The target is a TetR family transcriptional regulator.

Target sequence: MTAGRTAEARADETARDRAQDIRKGRKYDQVLAGAQEVFMRDGFEGASVDDIAREAGVSKATLYSYFPDKRLLFLEVTSAQCCKQADEALLAIDMTHTPEHVLRQAGHRILTFILSDLGQQIFRICVAEADRFPELGRQFYQSGPMIAKRALSGYLDVARTRGEIVTDDVALASDQFAEMCKADLWPKAVFGLQTEFSQSERDRIVDGAVATFMARYGAK

Starting minibinder: MSKSKKRLREVNKRIRARFKKSFEKKAGPNSKKWLEAARDDDNPAVRKAIEDFAKSQREDYKEFIDGFLDLLLQWLESLPDDGWDDDDDD

Predicted starting complex, target first:
């Protein structure tokens, strides 16, 4: 029987595998992960049911059963990613490390988000919809970029109090570091000149920002 | 209010609560670790700066959650309520 499996036996095995995938909570997680990839790549408008189902490895029927409304899926996926990234960024600051290490880590987190397709799409939505939703620009600034700067400012105040950096204006120092991390690459992303950025390109920018910051603010 | 807008708001509310609760669960142990490290080696001013950072971190995360999810909800509610919008909806 096994060596000469019939078409009926193969069909039964395939149906069983599909049913098992549908019944497990793993299928729900597959939908979220697949949707995340497609939304990050193509945005809300560009994400199709076909692409999401294919990326997630589920049928369209399975996708519709979990998320009958594309907006519900986008809300779940996008909020999970952005809230988790904010969570991780805030908790990742390590008071036992040097300012150079903390700044390098923070710089890479800032740059990775603002260069991501999701970060770019959020920025473009806020800019394009500013007239219809006057609060979007304020809320965007206050939610994403501001949280990263406030976390960094909090750390820099500790570092200043330890004598590791010297400044009378921690908030300005934080803003200047964040802006230096946007050098070269962020304008290219905003103007659509480049959409993929290598690790070496990002390292060059963040390392330069850290070096410049420490030259200006580092204890002598 | 439409059924889809009601569902968006209900999901948004659950997500907001979930991430705030998850962060609170992680933030407490993390700040305790920082405060223990401060007590061993740092002067009182540094310990206070670490305490202030830990407190503002929790407040900043809650403000982020509320602001971001308000923004996302407002934008999603403005979009057409026609479900999946590609050429193949079977």
């Amino acid at each position: 029987m096994t060596a000469g499996r019939t078409a009926e036996a193969r069909a039964d095995e395939t149906a069983r595998d599909r049913a098992q995938d549908i019944r497990k909570g793993r299928k729900y997680d597959q939908v979220l992960a697949g949707a995340q990839e497609v939304f990050m790549r193509d945005g809300f408008e560009g994400a199709s049911v076909d692409d999401i189902a294919r990326e997630a490895g589920v049928s369209k029927a399975t996708l519709y059963s979990y998320f009958p409304d594309k907006r519900l899926l986008f809300l779940e996926v996008t909020s999970a990613q952005c809230c988790k990234q904010a969570d991780e960024a805030l908790l990742a600051i390590d008071m036992t490390h040097t300012p150079e290490h903390v700044l390098r880590q923070a710089g890479h987190r800032i740059l990775t988000f603002i260069l991501s397709d999701l970060g770019q799409q959020i920025f473009r939505i806020c800019v394009a919809e500013a007239d219809r939703f006057p609060e979007l620009g304020r809320q965007f600034y206050q939610s994403g970029p501001m949280i990263a700067k406030r976390a960094l400012s909090g750390y820099l105040d500790v570092a200043r109090t330890r004598g590791e950096i010297v400044t009378d204006d921690v908030a300005l120092a934080s803003d200047q570091f964040a802006e230096m991390c946007k050098a070269d690459l962020w304008p290219k992303a905003v103007f659509g000149l480049q959409t993929e950025f290598s690790q070496s390109e990002r390292d060059r920018i963040v390392d330069g920002a850290v070096a410049t910051f420490m030259a200006r603010y580092g204890a002598k | 209010m439409s059924k889809s807008k009601k569902r968006l708001r209900e999901v948004n509310k659950r997500i907001r609560a979930r991430f705030k609760k998850s962060f609170e669960k992680k933030a407490g142990p993390n700040s305790k670790k920082w405060l223990e490290a401060a007590r061993d080696d740092d002067n009182p001013a540094v310990r206070k700066a670490i305490e202030d950072f830990a407190k503002s971190q929790r407040e900043d995360y809650k403000e982020f959650i509320d602001g971001f999810l308000d923004l996302l909800l407002q934008w999603l509610e403005s979009l057409p309520d026609d479900g999946w919008d590609d050429d193949d909806d079977d």

All structures and outcomes here are computed predictions about the binding interface, not measurements.

Judge the binder variant Lys26Arg with Phe64Met: does predicted binding drop from that of the reference, the best design so far and initially the starting one? Yes, it drops. Arg26 keeps the salt bridge to target Asp87. Phe64, however, nestles among target Cys82, Cys83, Ala86, Ser143, Gly144 and Ile147, whereas Met64 only grazes Ser143 and Ile147. Losing the ring probably leaves this pocket underfilled.

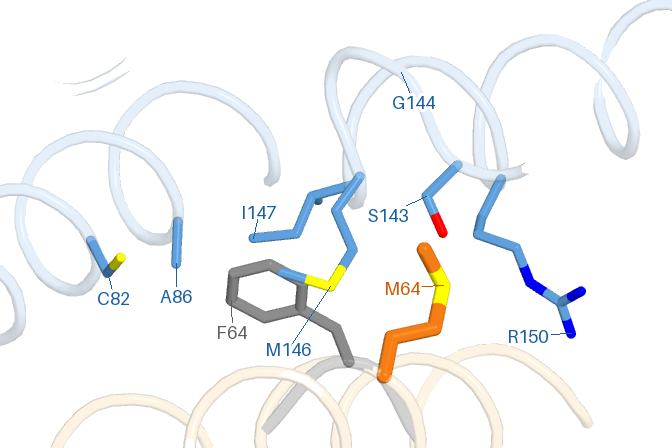
Phe64Met near target Cys82, Ser143 and Ile147, with the old side chain gray, the new one orange and target residues blue. Here and below, any dashes link polar atoms that lie close in one sampled model; the description keeps to bonds found in a majority of the models.

Does the variant with Ile15Leu and Asp85Asn gain or lose affinity? Neither; predicted affinity is about unchanged, and the reference stays. Leu15 still lies against target Leu75 and Glu76 but leaves Ser79. Asn85 gives up both a salt bridge to target Lys70 and an unfavorable approach to Glu45, changes that may cancel.

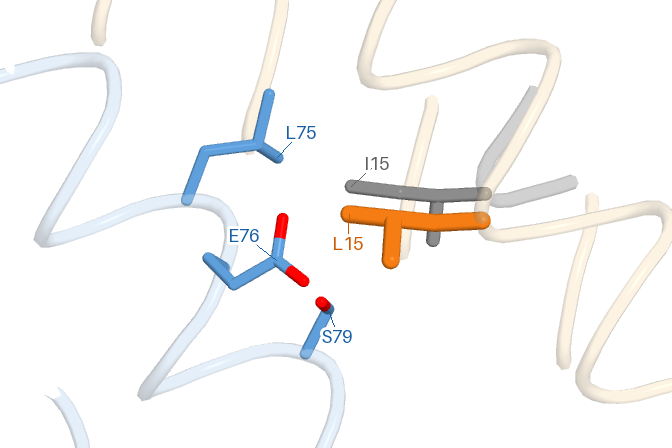
Ile15Leu beside target Leu75, Glu76 and Ser79.

If Phe64Lys and Phe68Met were the only differences from the reference, would binding remain the same? No, it is predicted to decrease. Both rings touch target Cys82, and neither replacement does. Lys64 brings its positive charge near target Arg150, while Met68 shifts to target Phe113 and Gly144. Repulsion and lost aromatic packing may both contribute.

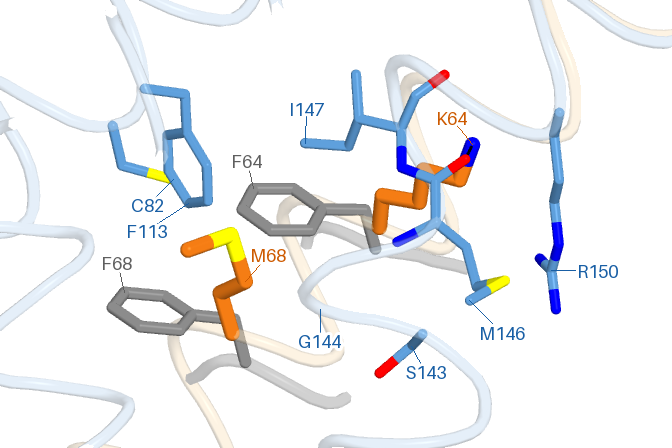
Phe64Lys and Phe68Met among target Cys82, Phe113, Ile147 and Arg150.

Is the variant with Lys26Glu and Phe53Met predicted to improve on the reference? No, it is a step backward. Reversing the charge at binder position 26 removes the salt bridge to target Asp87 and the contact with Leu91. Met53 keeps most of the ring's neighbors, trading target Ala151 for Tyr155. The lost charge pair is a plausible cause, though neither substitution is tested alone.

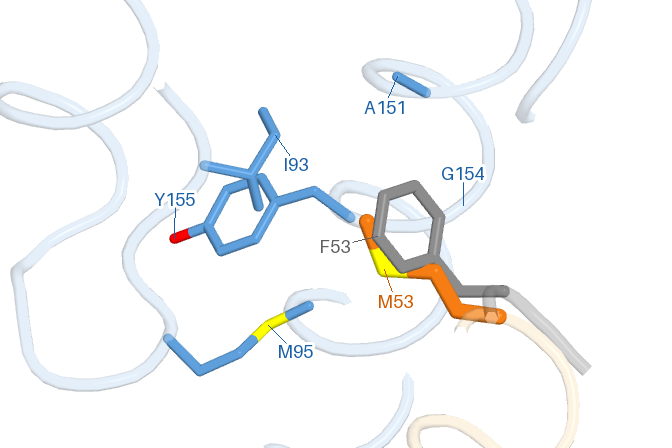
Phe53Met near target Ile93, Met95, Ala151 and Tyr155.

True or false: Phe53Trp with Gly67Tyr changes binding very little. False; predicted binding deteriorates. Trp53 hydrogen-bonds to the backbone of target Ala151 but loses Ile93, and Tyr67 reaches target Gln139, where glycine has no steady partner. Binder Phe23 and Lys26 also part from target Leu91. The added bulk may disturb how the helices sit.

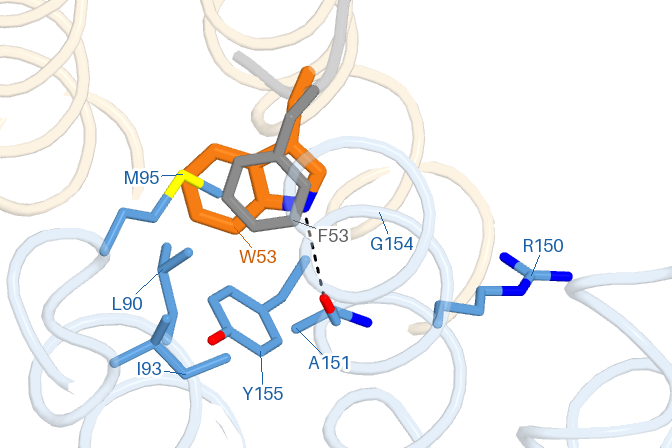
Phe53Trp among target Ile93, Met95, Ala151 and Gly154.

Judge the variant with Phe23Met and Glu63Ile: does binding drop? Yes, it is predicted to drop. Phe23 covers target Asp87, Leu90 and Leu91, while Met23 merely brushes Leu90. Ile63 cannot replace the salt bridge from Glu63 to target Arg150. Either loss could account for the decline.

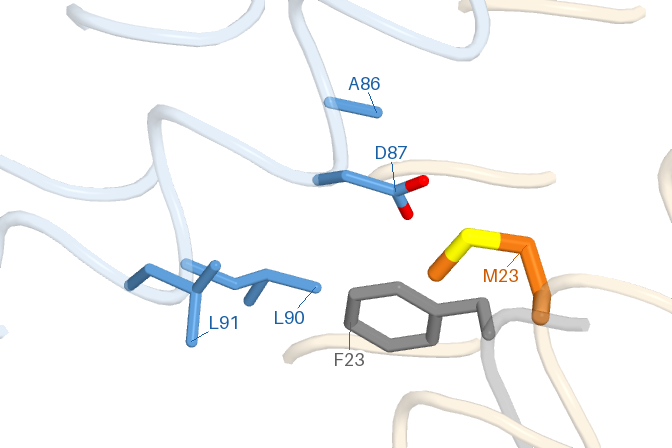
Phe23Met beside target Asp87, Leu90 and Leu91.

Tell me whether Phe19Met with Gln57Leu gains or loses affinity. Neither; computed affinity stays about level, so the starting design remains the reference. Met19 keeps target Cys83 but loses Ala80. Leu57 exchanges a hydrogen bond to the backbone of target Leu90 for added contact with Ala151, which may offset the losses.

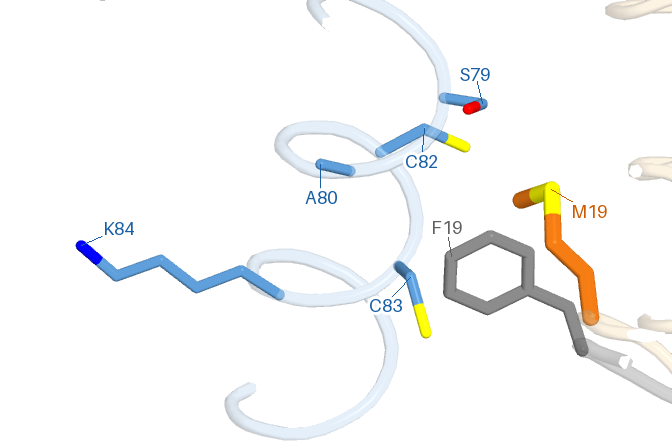
Phe19Met near target Ser79, Ala80 and Cys83.

If Lys33Arg and Gln74Leu were the only differences, would binding remain the same? No, it is predicted to increase, and this variant becomes the reference. Lys33 has no steady partner, but Arg33 hydrogen-bonds to the backbone of target Leu90 and Ile93 and rests on Leu91. Gln74 only skims target Gln139, whereas Leu74 lies against Glu135 and Leu136. Arginine's branched tip suits exposed backbone carbonyls, and leucine suits a nonpolar neighbor, so either or both may help.

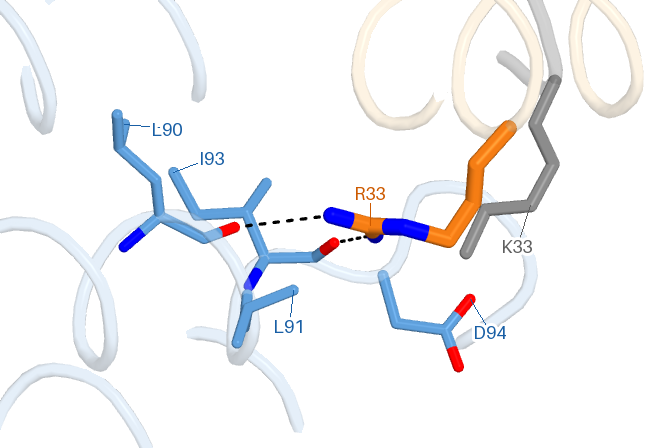
Lys33Arg beside target Leu90, Leu91 and Ile93.

Would you expect Asp81Phe with Asp85Gln to improve on this reference? No, the two designs are predicted to be roughly equal, and neither substitution is kept. Phe81 replaces a salt bridge to target Arg71 with packing against Lys70, perhaps an even trade. Asp85 has only a faint hold on the target in this reference, so Gln85 loses little by having none.

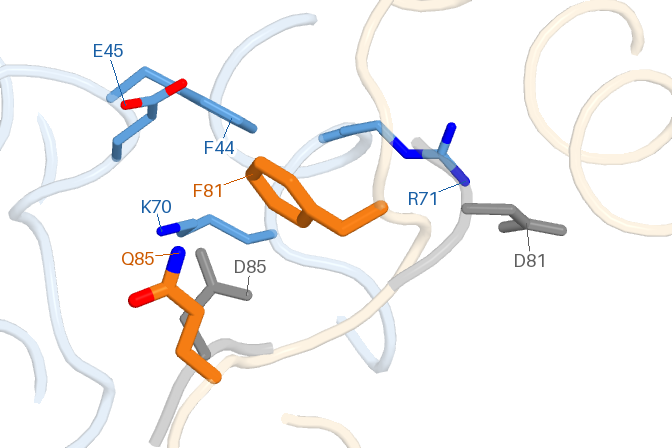
Asp81Phe and Asp85Gln near target Glu45, Lys70 and Arg71.

True or false: Leu8Ile with Phe53Glu changes binding very little. False; predicted binding deteriorates sharply. The variant cannot be placed reliably on the target, so its contacts are unknown. In the reference, Leu8 touches target Arg71 and Leu72, and Phe53 sits among target Ile93, Met95, Gly154 and Tyr155. A charge in that largely nonpolar pocket seems a likelier cause than the conservative change at position 8.

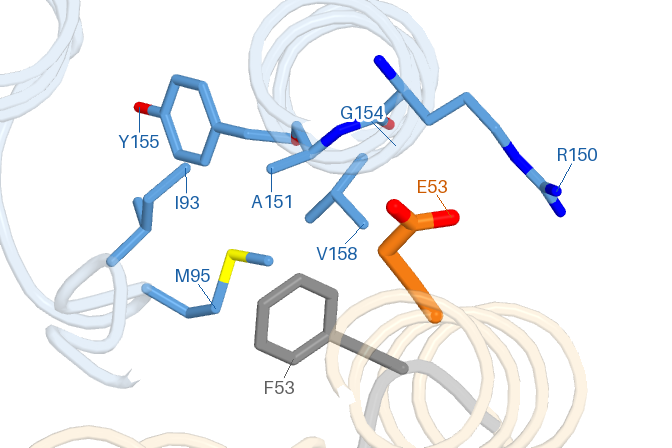
Phe53Glu with target Ile93, Met95, Gly154 and Tyr155.

Judge the variant with Lys21Ala and Asp41Thr: does binding drop? No, it holds steady in the prediction, and the reference stays. Binder position 21 has no lasting target contact with either side chain. Thr41 forfeits the salt bridge from Asp41 to target Arg162, suggesting that this loop contact is dispensable.

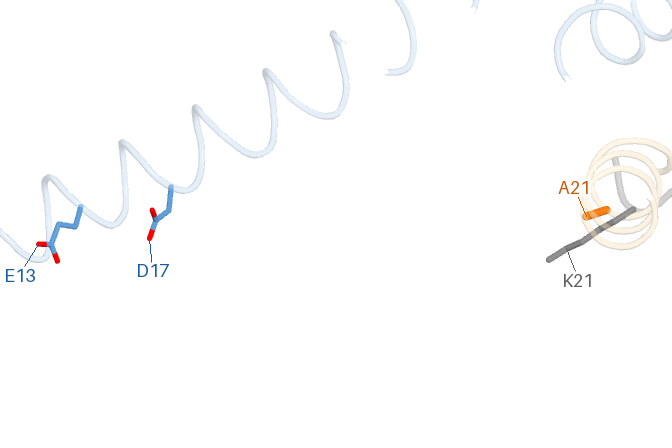
Lys21Ala with target Glu13 and Asp17.

Does Lys21Arg with Leu72Met gain or lose affinity? Neither; modelled affinity is about the same, and the pair is not carried forward. Binder position 21 again finds no steady partner. Met72 touches target Leu75 just as the leucine does, consistent with one nonpolar side chain standing in for another of similar size.

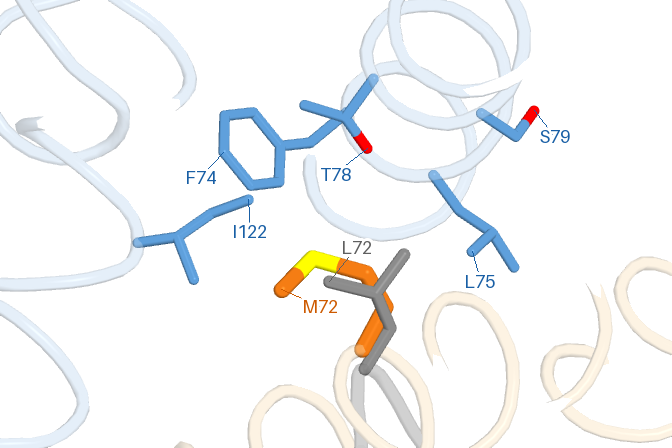
Leu72Met near target Phe74, Leu75 and Thr78.

If Leu8Phe and Val46His were the only differences, would binding remain the same? No, it is expected to decrease. Both positions keep their neighbors, and His46 even adds a hydrogen bond to the backbone of target Thr161, so local contacts do not explain the result. Elsewhere, binder Arg33 loses its bonds to target Leu90 and Ile93, but that also happens in the neutral variant with Lys21Ala and Asp41Thr.

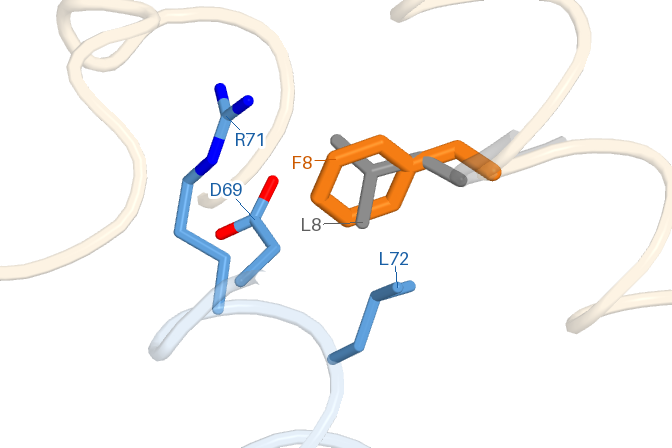
Leu8Phe beside target Asp69, Arg71 and Leu72.

Is Val46Ile with Leu76Asn predicted to be an improvement? No, it is a large step backward. Ile46 keeps valine's contacts with target Thr161 and Arg162. Binder Leu76 fits against target Phe44, Arg71, Phe74 and Leu75, but Asn76 retains only Arg71. Its extra hydrogen bond to that residue's backbone probably cannot repay the loss of hydrophobic packing.

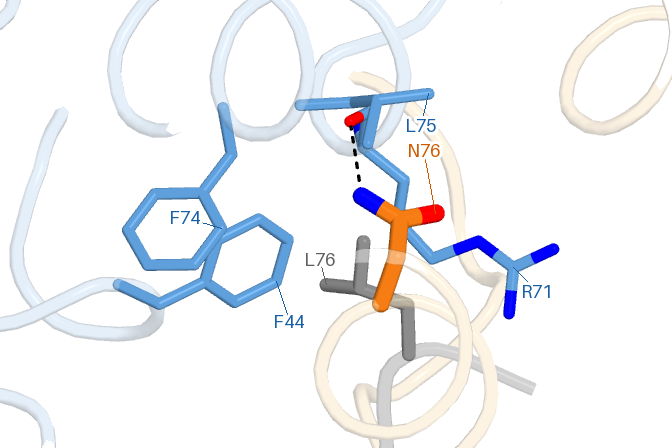
Leu76Asn among target Phe44, Arg71, Phe74 and Leu75.

True or false: Asp60Leu with Leu72Met changes predicted binding very little. True, and the reference stands. Leu60 loses the salt bridge to target Arg150 but still leans on that residue and adds Ile147 and Ala151. Met72 keeps target Leu75 and here also reaches Phe74 and Ile122. The wider nonpolar contact may balance the lost charge pair.

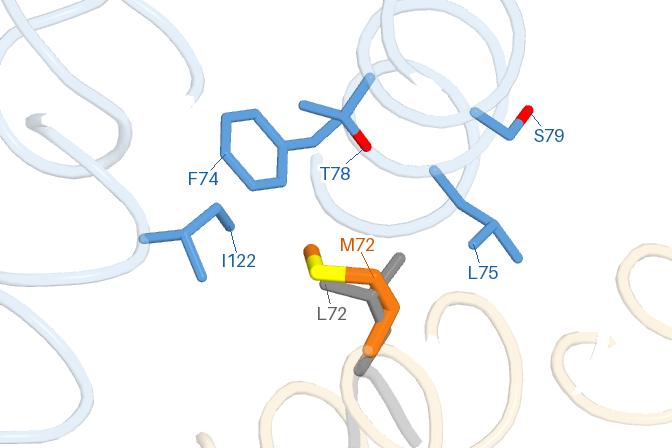
Leu72Met with target Phe74, Leu75 and Ile122.

Judge the variant with Phe19Arg and Leu71Trp: does binding drop? No, predicted binding climbs, and both substitutions join the reference. Arg19 preserves the ring's contacts with target Ala80 and Cys83 while adding a salt bridge to Glu76 and hydrogen bonds to Ser79 and the Glu76 backbone. Trp71 keeps leucine's neighbors, extends to target Ile122 and Ile125, and hydrogen-bonds to the backbone of Leu136. Better polar pairing and a fuller pocket may both contribute.

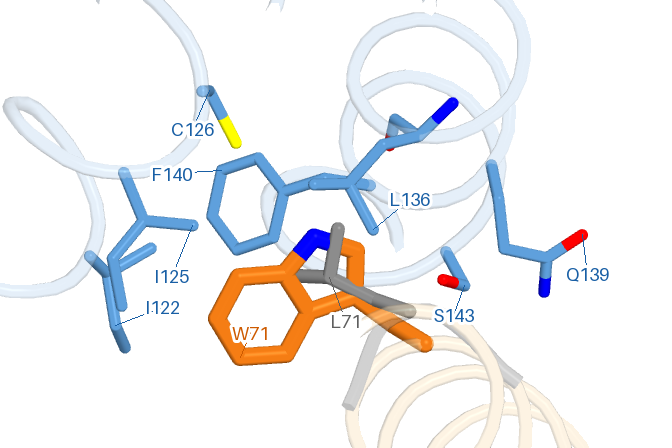
Leu71Trp among target Ile122, Ile125, Leu136 and Phe140.

The best design overall carries Phe19Arg, Lys33Arg, Leu71Trp and Gln74Leu, and is predicted to bind far better than the start, with a confidently modelled interface.

Final sequence: MSKSKKRLREVNKRIRARRKKSFEKKAGPNSKRWLEAARDDDNPAVRKAIEDFAKSQREDYKEFIDGFLDWLLLWLESLPDDGWDDDDDD

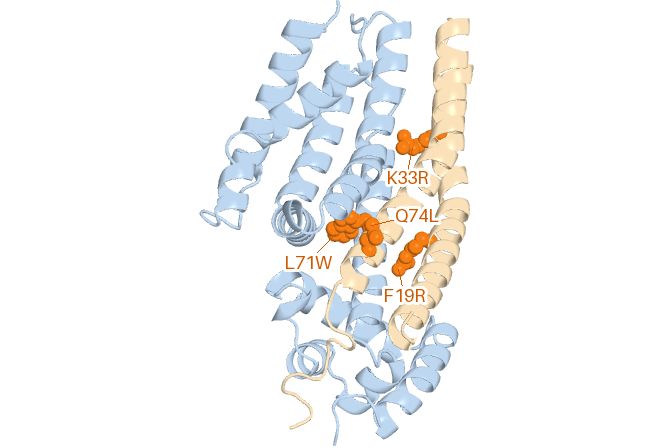
The final complex, with the target pale blue, the binder pale orange and the substituted side chains as orange spheres.

The predictions favor a binder whose second helix presents a broad hydrophobic face: phenylalanine at 53, 64 and 68, tryptophan at 71, and leucine at 74 and 76. Binder Trp75 and Trp84 also pack extensively, though neither is varied. On the first helix, they favor positive side chains, with Arg19 facing target Glu76, Lys26 facing target Asp87, and Arg33 reaching the target backbone around Leu90 to Ile93. Binder Phe23 and Glu63 are best retained, since replacing them together lowers predicted binding. Because substitutions come in pairs, each individual preference is an inference.

Binder positions 15, 21, 41, 57, 60, 72, 81 and 85 tolerate the replacements tried. The predictions disfavor charged or polar side chains at 53, 64 and 76, methionine in place of the core phenylalanines, an acid at 26, and extra bulk at 53 and 67 together or at 8 and 46 together.